Side-chain swaps in a nanobody modelled against RsfS

The target is RsfS from Chloroflexota, a ribosomal silencing factor of a family that keeps bacterial ribosomal subunits apart. The modelled site spans a sheet bearing acidic and aromatic side chains, its adjoining loops and a helix near the C-terminus. Every structure here is a prediction, and each reported effect rests on a computed assessment of the interface, with nothing measured.

Target sequence: MFIFVQNKEIILDTGKIARLIVDIAADKKAVDIVLLDIGKVTTLADYFVICEGNSDRQIKSIDEGIRKGLKEKDVKMLYHEGIAKSGWVLIDYGDIIVHIFSPEKREYYQLEALWRDATTLLKML

Starting nanobody: QVQLQESGGGLVQPGGSLRLSCAASGSISSIYLMGWYRQPPGKQREWVATIFINGATFYADSVKGRFAISRDNAKNTVYLQMNDLKPEDTAVYYCNARKDKTVSWGQGTQVTVSS

This is the structural model for those sequences.
């Protein structure tokens, strides 16, 4: 007799999707990975994933890795902004927004400071 | 949902300048990001520039140094200053805004750079 496991392992909830993004970013050697729960402080999204790549090539690798990994899980991307050469990429999944920065752009603009009141769920240096 | 209306498009000679405006139906001071996209004839819509709520700006490589995005919160308007225009900049230009989990788009304004 075969017992089906409930679809939670097949259909990920938003929090587990955000964790998957963190895992992919770490696998692609992203640095300073931060997972924020922002749903309590804004209607913009439920989670932010913020990380940085040390080169244009690494930013591109992180971006492509996340997009491919989530496509394999049938997670629909709403849209994609930026390019690695600009020092910023945004991947919009509706409930989750992913930011990939160069170190220079992350330090200069400090977009993370907008969310200092959010709950940090994970920080990976 | 924010309503957006672009204006300022037109016909311009190569090397010329245009300023596009994107007027919002309400306050933009709380809008996380606004930006410009363009759709060249027969091509897919492509990202041009983004401005964040805190004033941070980012540009596509093809327009960097020639285009400048800005916002005027008092007028609820985002601008795209386009300098040194080239025939390949010919497109319908769309502005967008993300205030919540959805994205709002304008109807577009035509920019034609004649050569």
């Amino acid at each position: 007799m075969f017992i089906f496991v409930q679809n939670k392992e097949i259909i990920l909830d938003t929090g587990k999707i955000a964790r998957l993004i963190v895992d992919i970013a770490a696998d692609k050697k992203a640095v300073d990975i931060v997972l924020l729960d922002i749903g309590k402080v804004t209607t913009l999204a439920d989670y932010f994933v913020i990380c940085e790549g040390n080169s244009d090539r690494q930013i591109k690798s992180i971006d492509e890795g996340i997009r491919k990994g989530l496509k394999e899980k049938d997670v629909k991307m709403l849209y994609h902004e930026g390019i690695a050469k600009s020092g910023w990429v945004l991947i919009d999944y509706g409930d989750i927004i992913v930011h990939i920065f160069s170190p220079e752009k992350r330090e200069y603009y400090q977009l993370e400071a907008l969310w200092r009141d959010a709950t940090t769920l994970l920080k990976m240096l | 949902q924010v309503q957006l209306q672009e204006s300022g498009g037109g016909l311009v000679q190569p090397g010329g300048s245009l300023r596009l405006s994107c007027a919002a139906s309400g306050s933009i001071s709380s809008i996380y990001l606004m930006g410009w996209y363009r759709q060249p004839p027969g091509k897919q819509r492509e990202w041009v520039a983004t401005i964040f709520i805190n004033g941070a700006t980012f540009y596509a490589d093809s327009v960097k140094g020639r285009f400048a995005i800005s916002r005027d919160n008092a007028k609820n308007t985002v601008y795209l200053q386009m300098n040194d225009l080239k025939p390949e900049d010919t497109a319908v230009y769309y502005c967008n805004a993300r205030k919540d989990k959805t994205v709002s788009w304008g109807q577009g304004t035509q920019v034609t750079v004649s050569s």

Numbering is sequential along each chain and follows no antibody scheme. Each variant is built on and compared with the parent, the best design up to that point.

The first swap, p.Thr50Lys, replaces a CDR2 threonine that hydrogen-bonds to target Glu81 and rests against Trp88. Predicted affinity is diminished relative to the parent. Lysine forms a salt bridge with Glu81, but contacts shift elsewhere, suggesting that its length is awkward here.

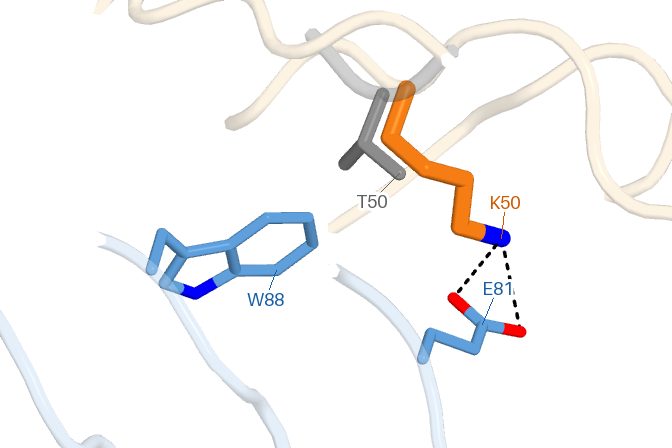
The p.Thr50Lys swap beside target Glu81 and Trp88, with the old side chain gray, the new one orange and target residues blue. In every panel, a dashed line is a polar contact in that particular model; the text counts only contacts that most of the models share.

Next, p.Tyr32Phe is paired with p.Ala56Ile. In CDR1, Tyr32 lies among target Leu44, Phe48 and Trp115 and hydrogen-bonds to His99; in CDR2, Ala56 touches target Tyr109. With these swaps, predicted binding is weakened. Phenylalanine keeps the packing but lacks the bonding hydroxyl, while isoleucine meets target Glu107 and Gln110 instead of Tyr109. Either change could be responsible.

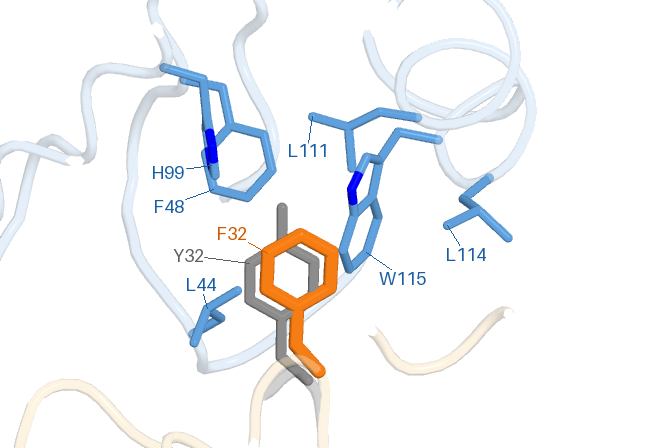
The p.Tyr32Phe swap among target Leu44, Phe48, His99 and Trp115.

The swap p.Tyr59Gln alters a CDR2 residue that only grazes target Ser86. Modelled binding is better, and this variant becomes the parent. Glutamine has no stable target contact, so any benefit is presumably indirect: binder Asp61 now reaches target Ile83, and binder Lys101 gains a backbone hydrogen bond with target Thr43.

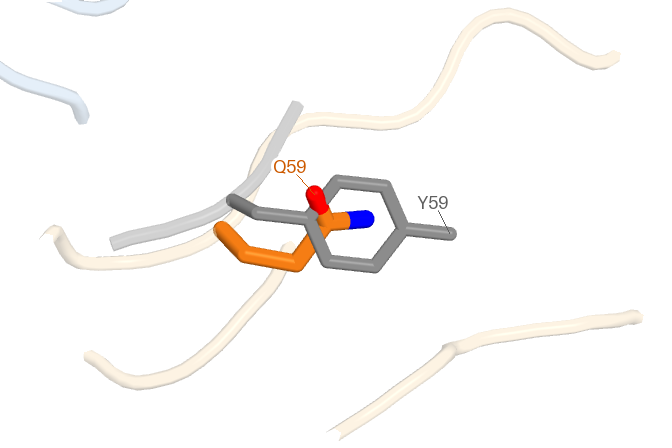
The p.Tyr59Gln swap, with no target residue near enough to draw.

With p.Tyr32Ile, a branched side chain replaces the ring that bonds to target His99 and lies against Leu44, Leu114 and Trp115. This binder is predicted to underperform the parent by far. No reliable pose emerges, plausibly because isoleucine can neither fill the hydrophobic pocket nor bond to the histidine.

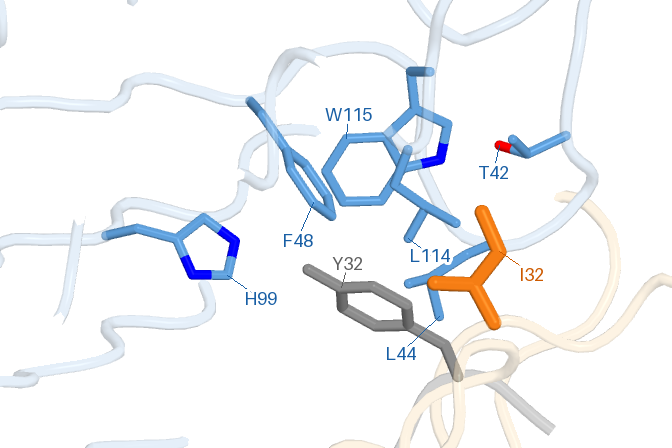
The p.Tyr32Ile swap near target Leu44, Phe48, His99 and Trp115.

Another variant combines p.Phe58Tyr and p.Asp100Glu. Phe58, in CDR2, contacts target Trp88, Lys105 and Tyr109, while Asp100, in CDR3, sits against target Thr43. The modelled complex is greatly destabilized. Tyrosine keeps the ring contacts, but glutamate scarcely reaches Thr43, and binder Tyr37 and Asn54 lose hydrogen bonds to target Glu81 and Tyr109. The swaps cannot be judged separately.

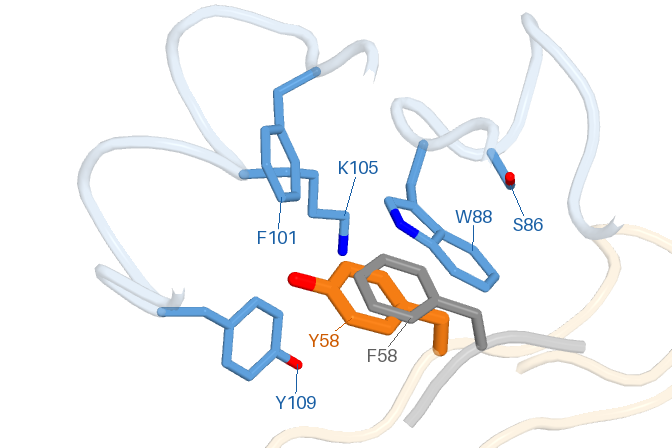
The p.Phe58Tyr swap beside target Trp88, Lys105 and Tyr109.

The same binder residues, facing target Trp88 and Thr43 respectively, then undergo p.Phe58Ile and p.Asp100Gly. Predicted affinity falls sharply. Isoleucine retains the phenylalanine's partners, whereas glycine has little contact with the target. Glycine may loosen CDR3, although that effect is not isolated.

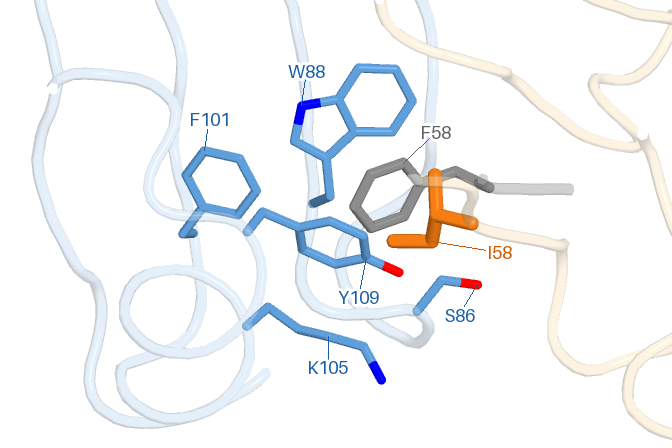
The p.Phe58Ile swap beside target Trp88, Lys105 and Tyr109.

In p.Thr50Asn, an amide replaces the hydroxyl bonded to target Glu81, next to Trp88. Once it is introduced, binding is expected to weaken. Asparagine preserves both interactions, so the local contacts do not explain the result; threonine's compact, branched shape may simply suit this strand better.

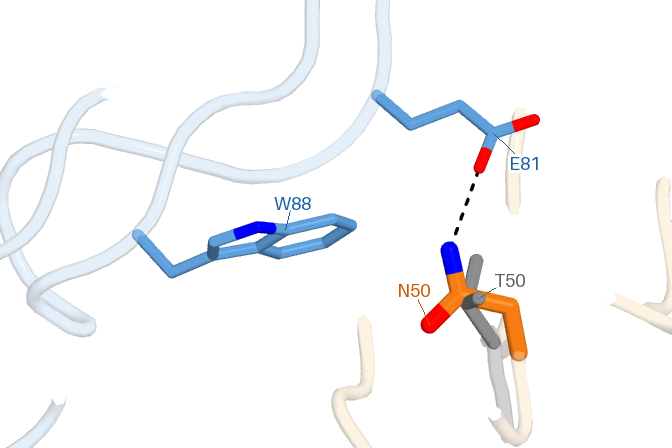
The p.Thr50Asn swap facing target Glu81 and Trp88.

The pair p.Ala56Gly and p.Arg98Lys removes the methyl touching target Tyr109 and changes a CDR3 arginine that forms a salt bridge with target Asp92 and bonds to the backbone of Leu44 and Gly94. Computed binding is far worse. Glycine only brushes Tyr109, and lysine keeps the salt bridge but loses the backbone bonds. Those bonds probably need arginine's broad guanidinium group.

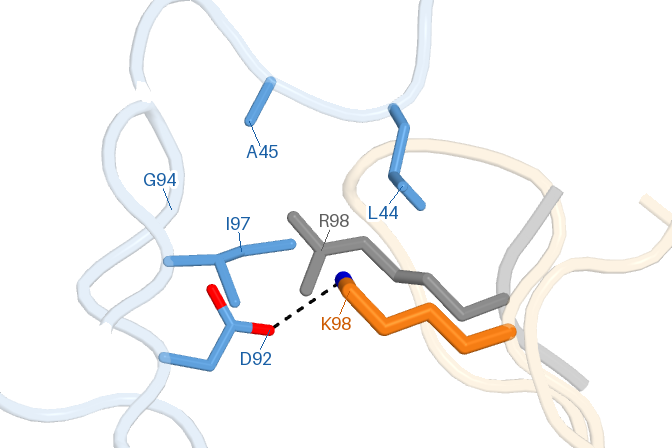
The p.Arg98Lys swap among target Leu44, Asp92, Gly94 and Ile97.

Adjacent CDR3 residues change in p.Asp100Trp and p.Lys101Val. Asp100 touches target Thr43, and Lys101 forms salt bridges with target Asp46 and Asp95. The resulting binder falls far short of the parent in the prediction. The pose shifts, with tryptophan lying on target Leu114 and Trp115 and the salt bridges gone. Lost charge pairing, added bulk or both may displace the loop.

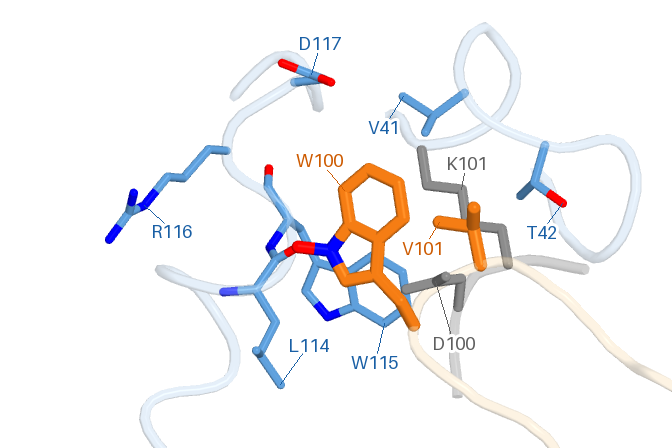
The p.Lys101Val and p.Asp100Trp swaps near target Thr42, Leu114 and Trp115, with the old binder laid onto the new pose.

The swaps p.Ala56Leu and p.Val103Thr affect the alanine against target Tyr109 and a CDR3 valine against target Tyr79. In the model, the complex is strongly destabilized. Both contacts persist and leucine also reaches target Leu111, but nearby binder Ile53 and Asn54 lose their hold on target Leu114 and Tyr109. Leucine may crowd CDR2, though threonine could contribute too.

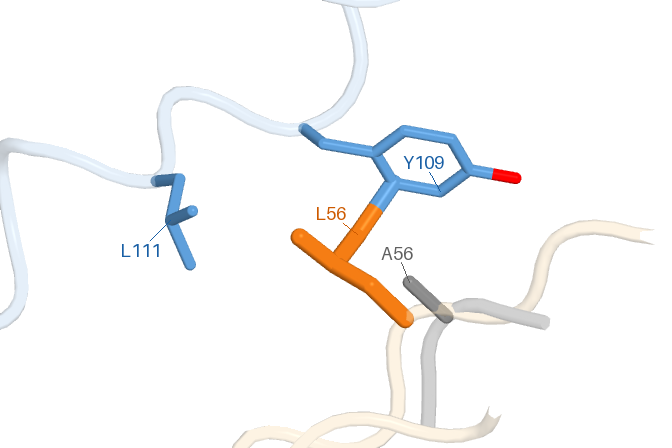
The p.Ala56Leu swap beside target Tyr109 and Leu111.

On its own, p.Lys101Ile removes the positive charge between target Asp46 and Asp95. Expected affinity is greatly diminished. The prediction settles on no dependable pose, consistent with these acidic loops needing a cationic partner.

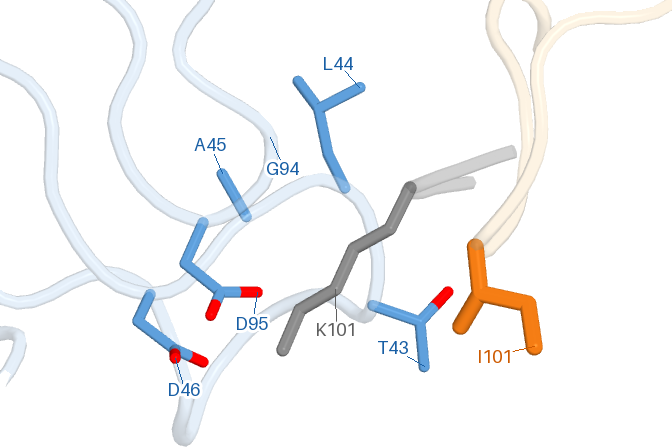
The p.Lys101Ile swap near target Asp46 and Asp95, with the variant laid onto the parent's pose.

Next come p.Phe58Met and p.Lys101Arg, replacing the ring against target Trp88, Lys105 and Tyr109 and the lysine paired with target Asp46 and Asp95. Together they improve predicted binding, and both are carried forward. Methionine lies along target Glu81, Gly82 and Trp88, while arginine keeps the salt bridges and bonds to the backbone of target Thr43. Methionine's flexibility or arginine's wider bonding reach could account for the gain.

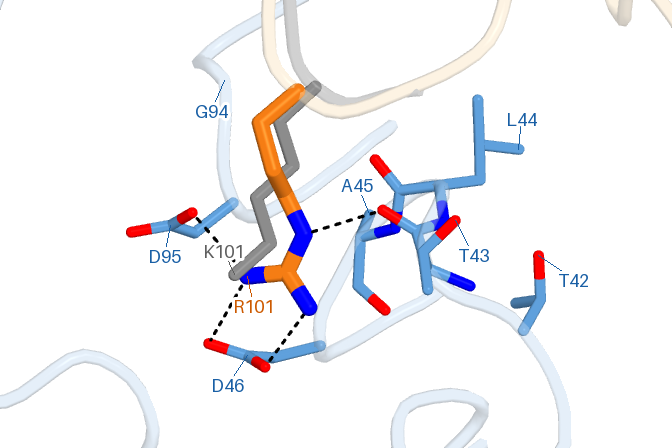
The p.Lys101Arg swap among target Thr43, Ala45, Asp46 and Asp95.

The swap p.Asn54Tyr replaces a CDR2 amide bonded to the backbone of target Tyr109. Binding is predicted to be much worse. The ring contacts target Trp88, Leu111 and Leu114, but the hydrogen bond disappears, and binder Tyr32 and Ile53 lose contact with Leu114. The bulky ring seems to displace established packing.

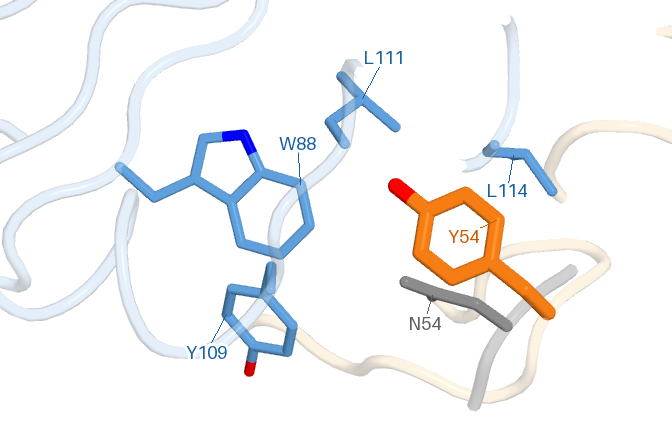
The p.Asn54Tyr swap among target Trp88, Tyr109, Leu111 and Leu114.

In p.Thr50Asp with p.Asp100Tyr, the threonine bonds to target Glu81, while the aspartate now merely skims target Thr43 and Leu44. This binder is expected to trail the parent by a wide margin. No credible pose is found. Repulsion between the new Asp50 and target Glu81 is plausible, but the tyrosine may also disturb CDR3.

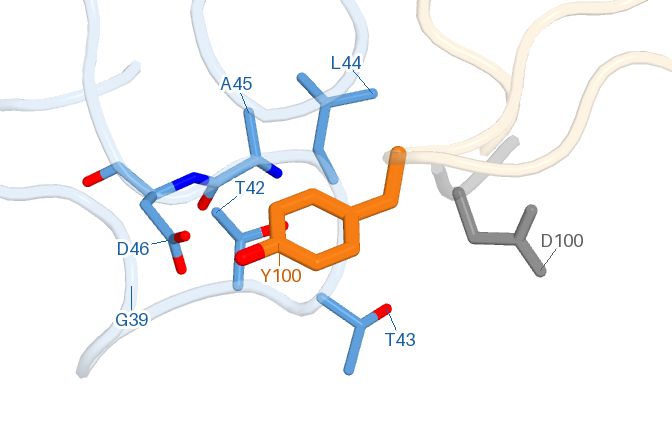
The p.Asp100Tyr swap near target Thr43 and Leu44, with the variant laid onto the parent's pose.

The swap p.Thr50Lys returns with p.Ala56Met, altering the hydrogen-bond partner of target Glu81 and the alanine against target Trp88 and Tyr109. The computed complex is much less stable. Lysine again pairs with Glu81 and methionine keeps the alanine's partners, but framework Trp105 of the binder loses target Tyr79. The longer side chains may push the surfaces out of register.

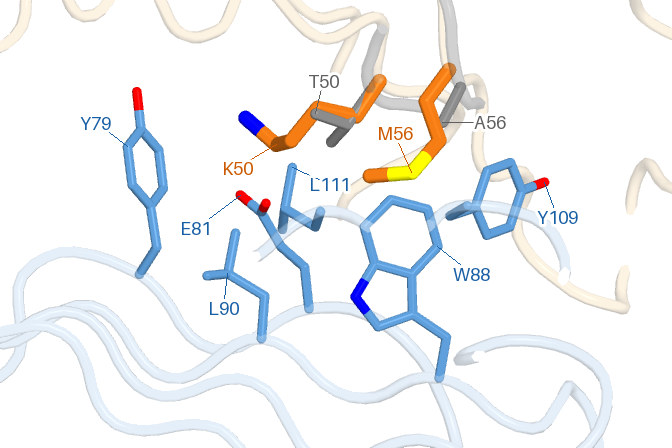
The p.Ala56Met and p.Thr50Lys swaps near target Glu81, Trp88 and Tyr109.

Alone, p.Asp100Ile replaces the aspartate at the fringe of target Thr43 and Leu44. Predicted affinity drops steeply. Isoleucine also makes little contact, so direct interactions do not explain the loss. Since every variant lacking Asp100 fares much worse, aspartate may help shape CDR3.

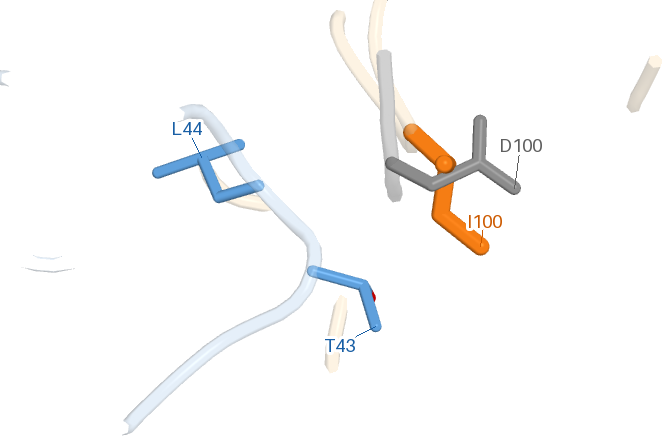
The p.Asp100Ile swap near target Thr43 and Leu44.

The combination of p.Ala56Gly and p.Val103Arg changes the alanine against target Trp88 and Tyr109 and the valine against target Tyr79. With both introduced, modelled binding improves, and both are kept. Glycine makes only glancing contact, while arginine still lies on Tyr79 and adds salt bridges to target Glu81 and Asp92. This charge pairing is the likelier cause, though it is not isolated. Glycine's acceptability here also points to p.Arg98Lys as the probable liability in the earlier pairing.

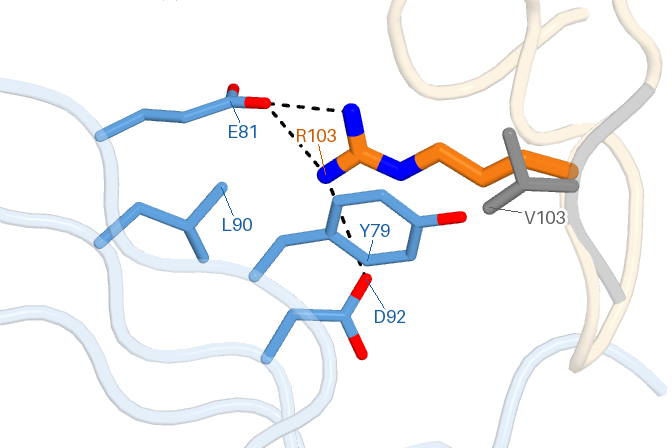
The p.Val103Arg swap among target Tyr79, Glu81 and Asp92.

This variant is the best overall, carrying p.Ala56Gly, p.Phe58Met, p.Tyr59Gln, p.Lys101Arg and p.Val103Arg. Its interface is confidently modelled, and it is predicted to bind far better than the starting nanobody.

Final sequence: QVQLQESGGGLVQPGGSLRLSCAASGSISSIYLMGWYRQPPGKQREWVATIFINGGTMQADSVKGRFAISRDNAKNTVYLQMNDLKPEDTAVYYCNARKDRTRSWGQGTQVTVSS

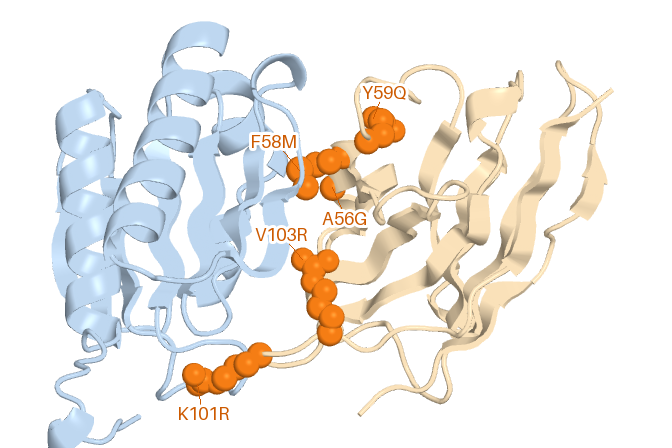
The final complex, with the target pale blue, the binder pale orange and side chains that differ from the start as orange spheres.

The predictions favor a binder whose CDR3 meets this target's acidic residues with long, positive side chains: Arg98 at target Asp92 and the nearby backbone, Arg101 at target Asp46 and Asp95, and Arg103 at target Glu81 and Asp92. They also favor Tyr32, which combines hydrophobic packing with a hydrogen bond to target His99, and the compact polar residues Thr50 and Asn54, bonded to target Glu81 and the Tyr109 backbone. Binder Phe52 and Met58 cover target Trp88, while glutamine is preferred to tyrosine at binder position 59 despite making no steady contact.

The models argue against hydrophobic residues at binder position 101, isoleucine at 32, lysine at 50 and a bulky ring at 54. Less certainly, because those swaps come in pairs, they disfavor lysine at 98 and large side chains at 56. They favor retaining Asp100, however little of the target it touches.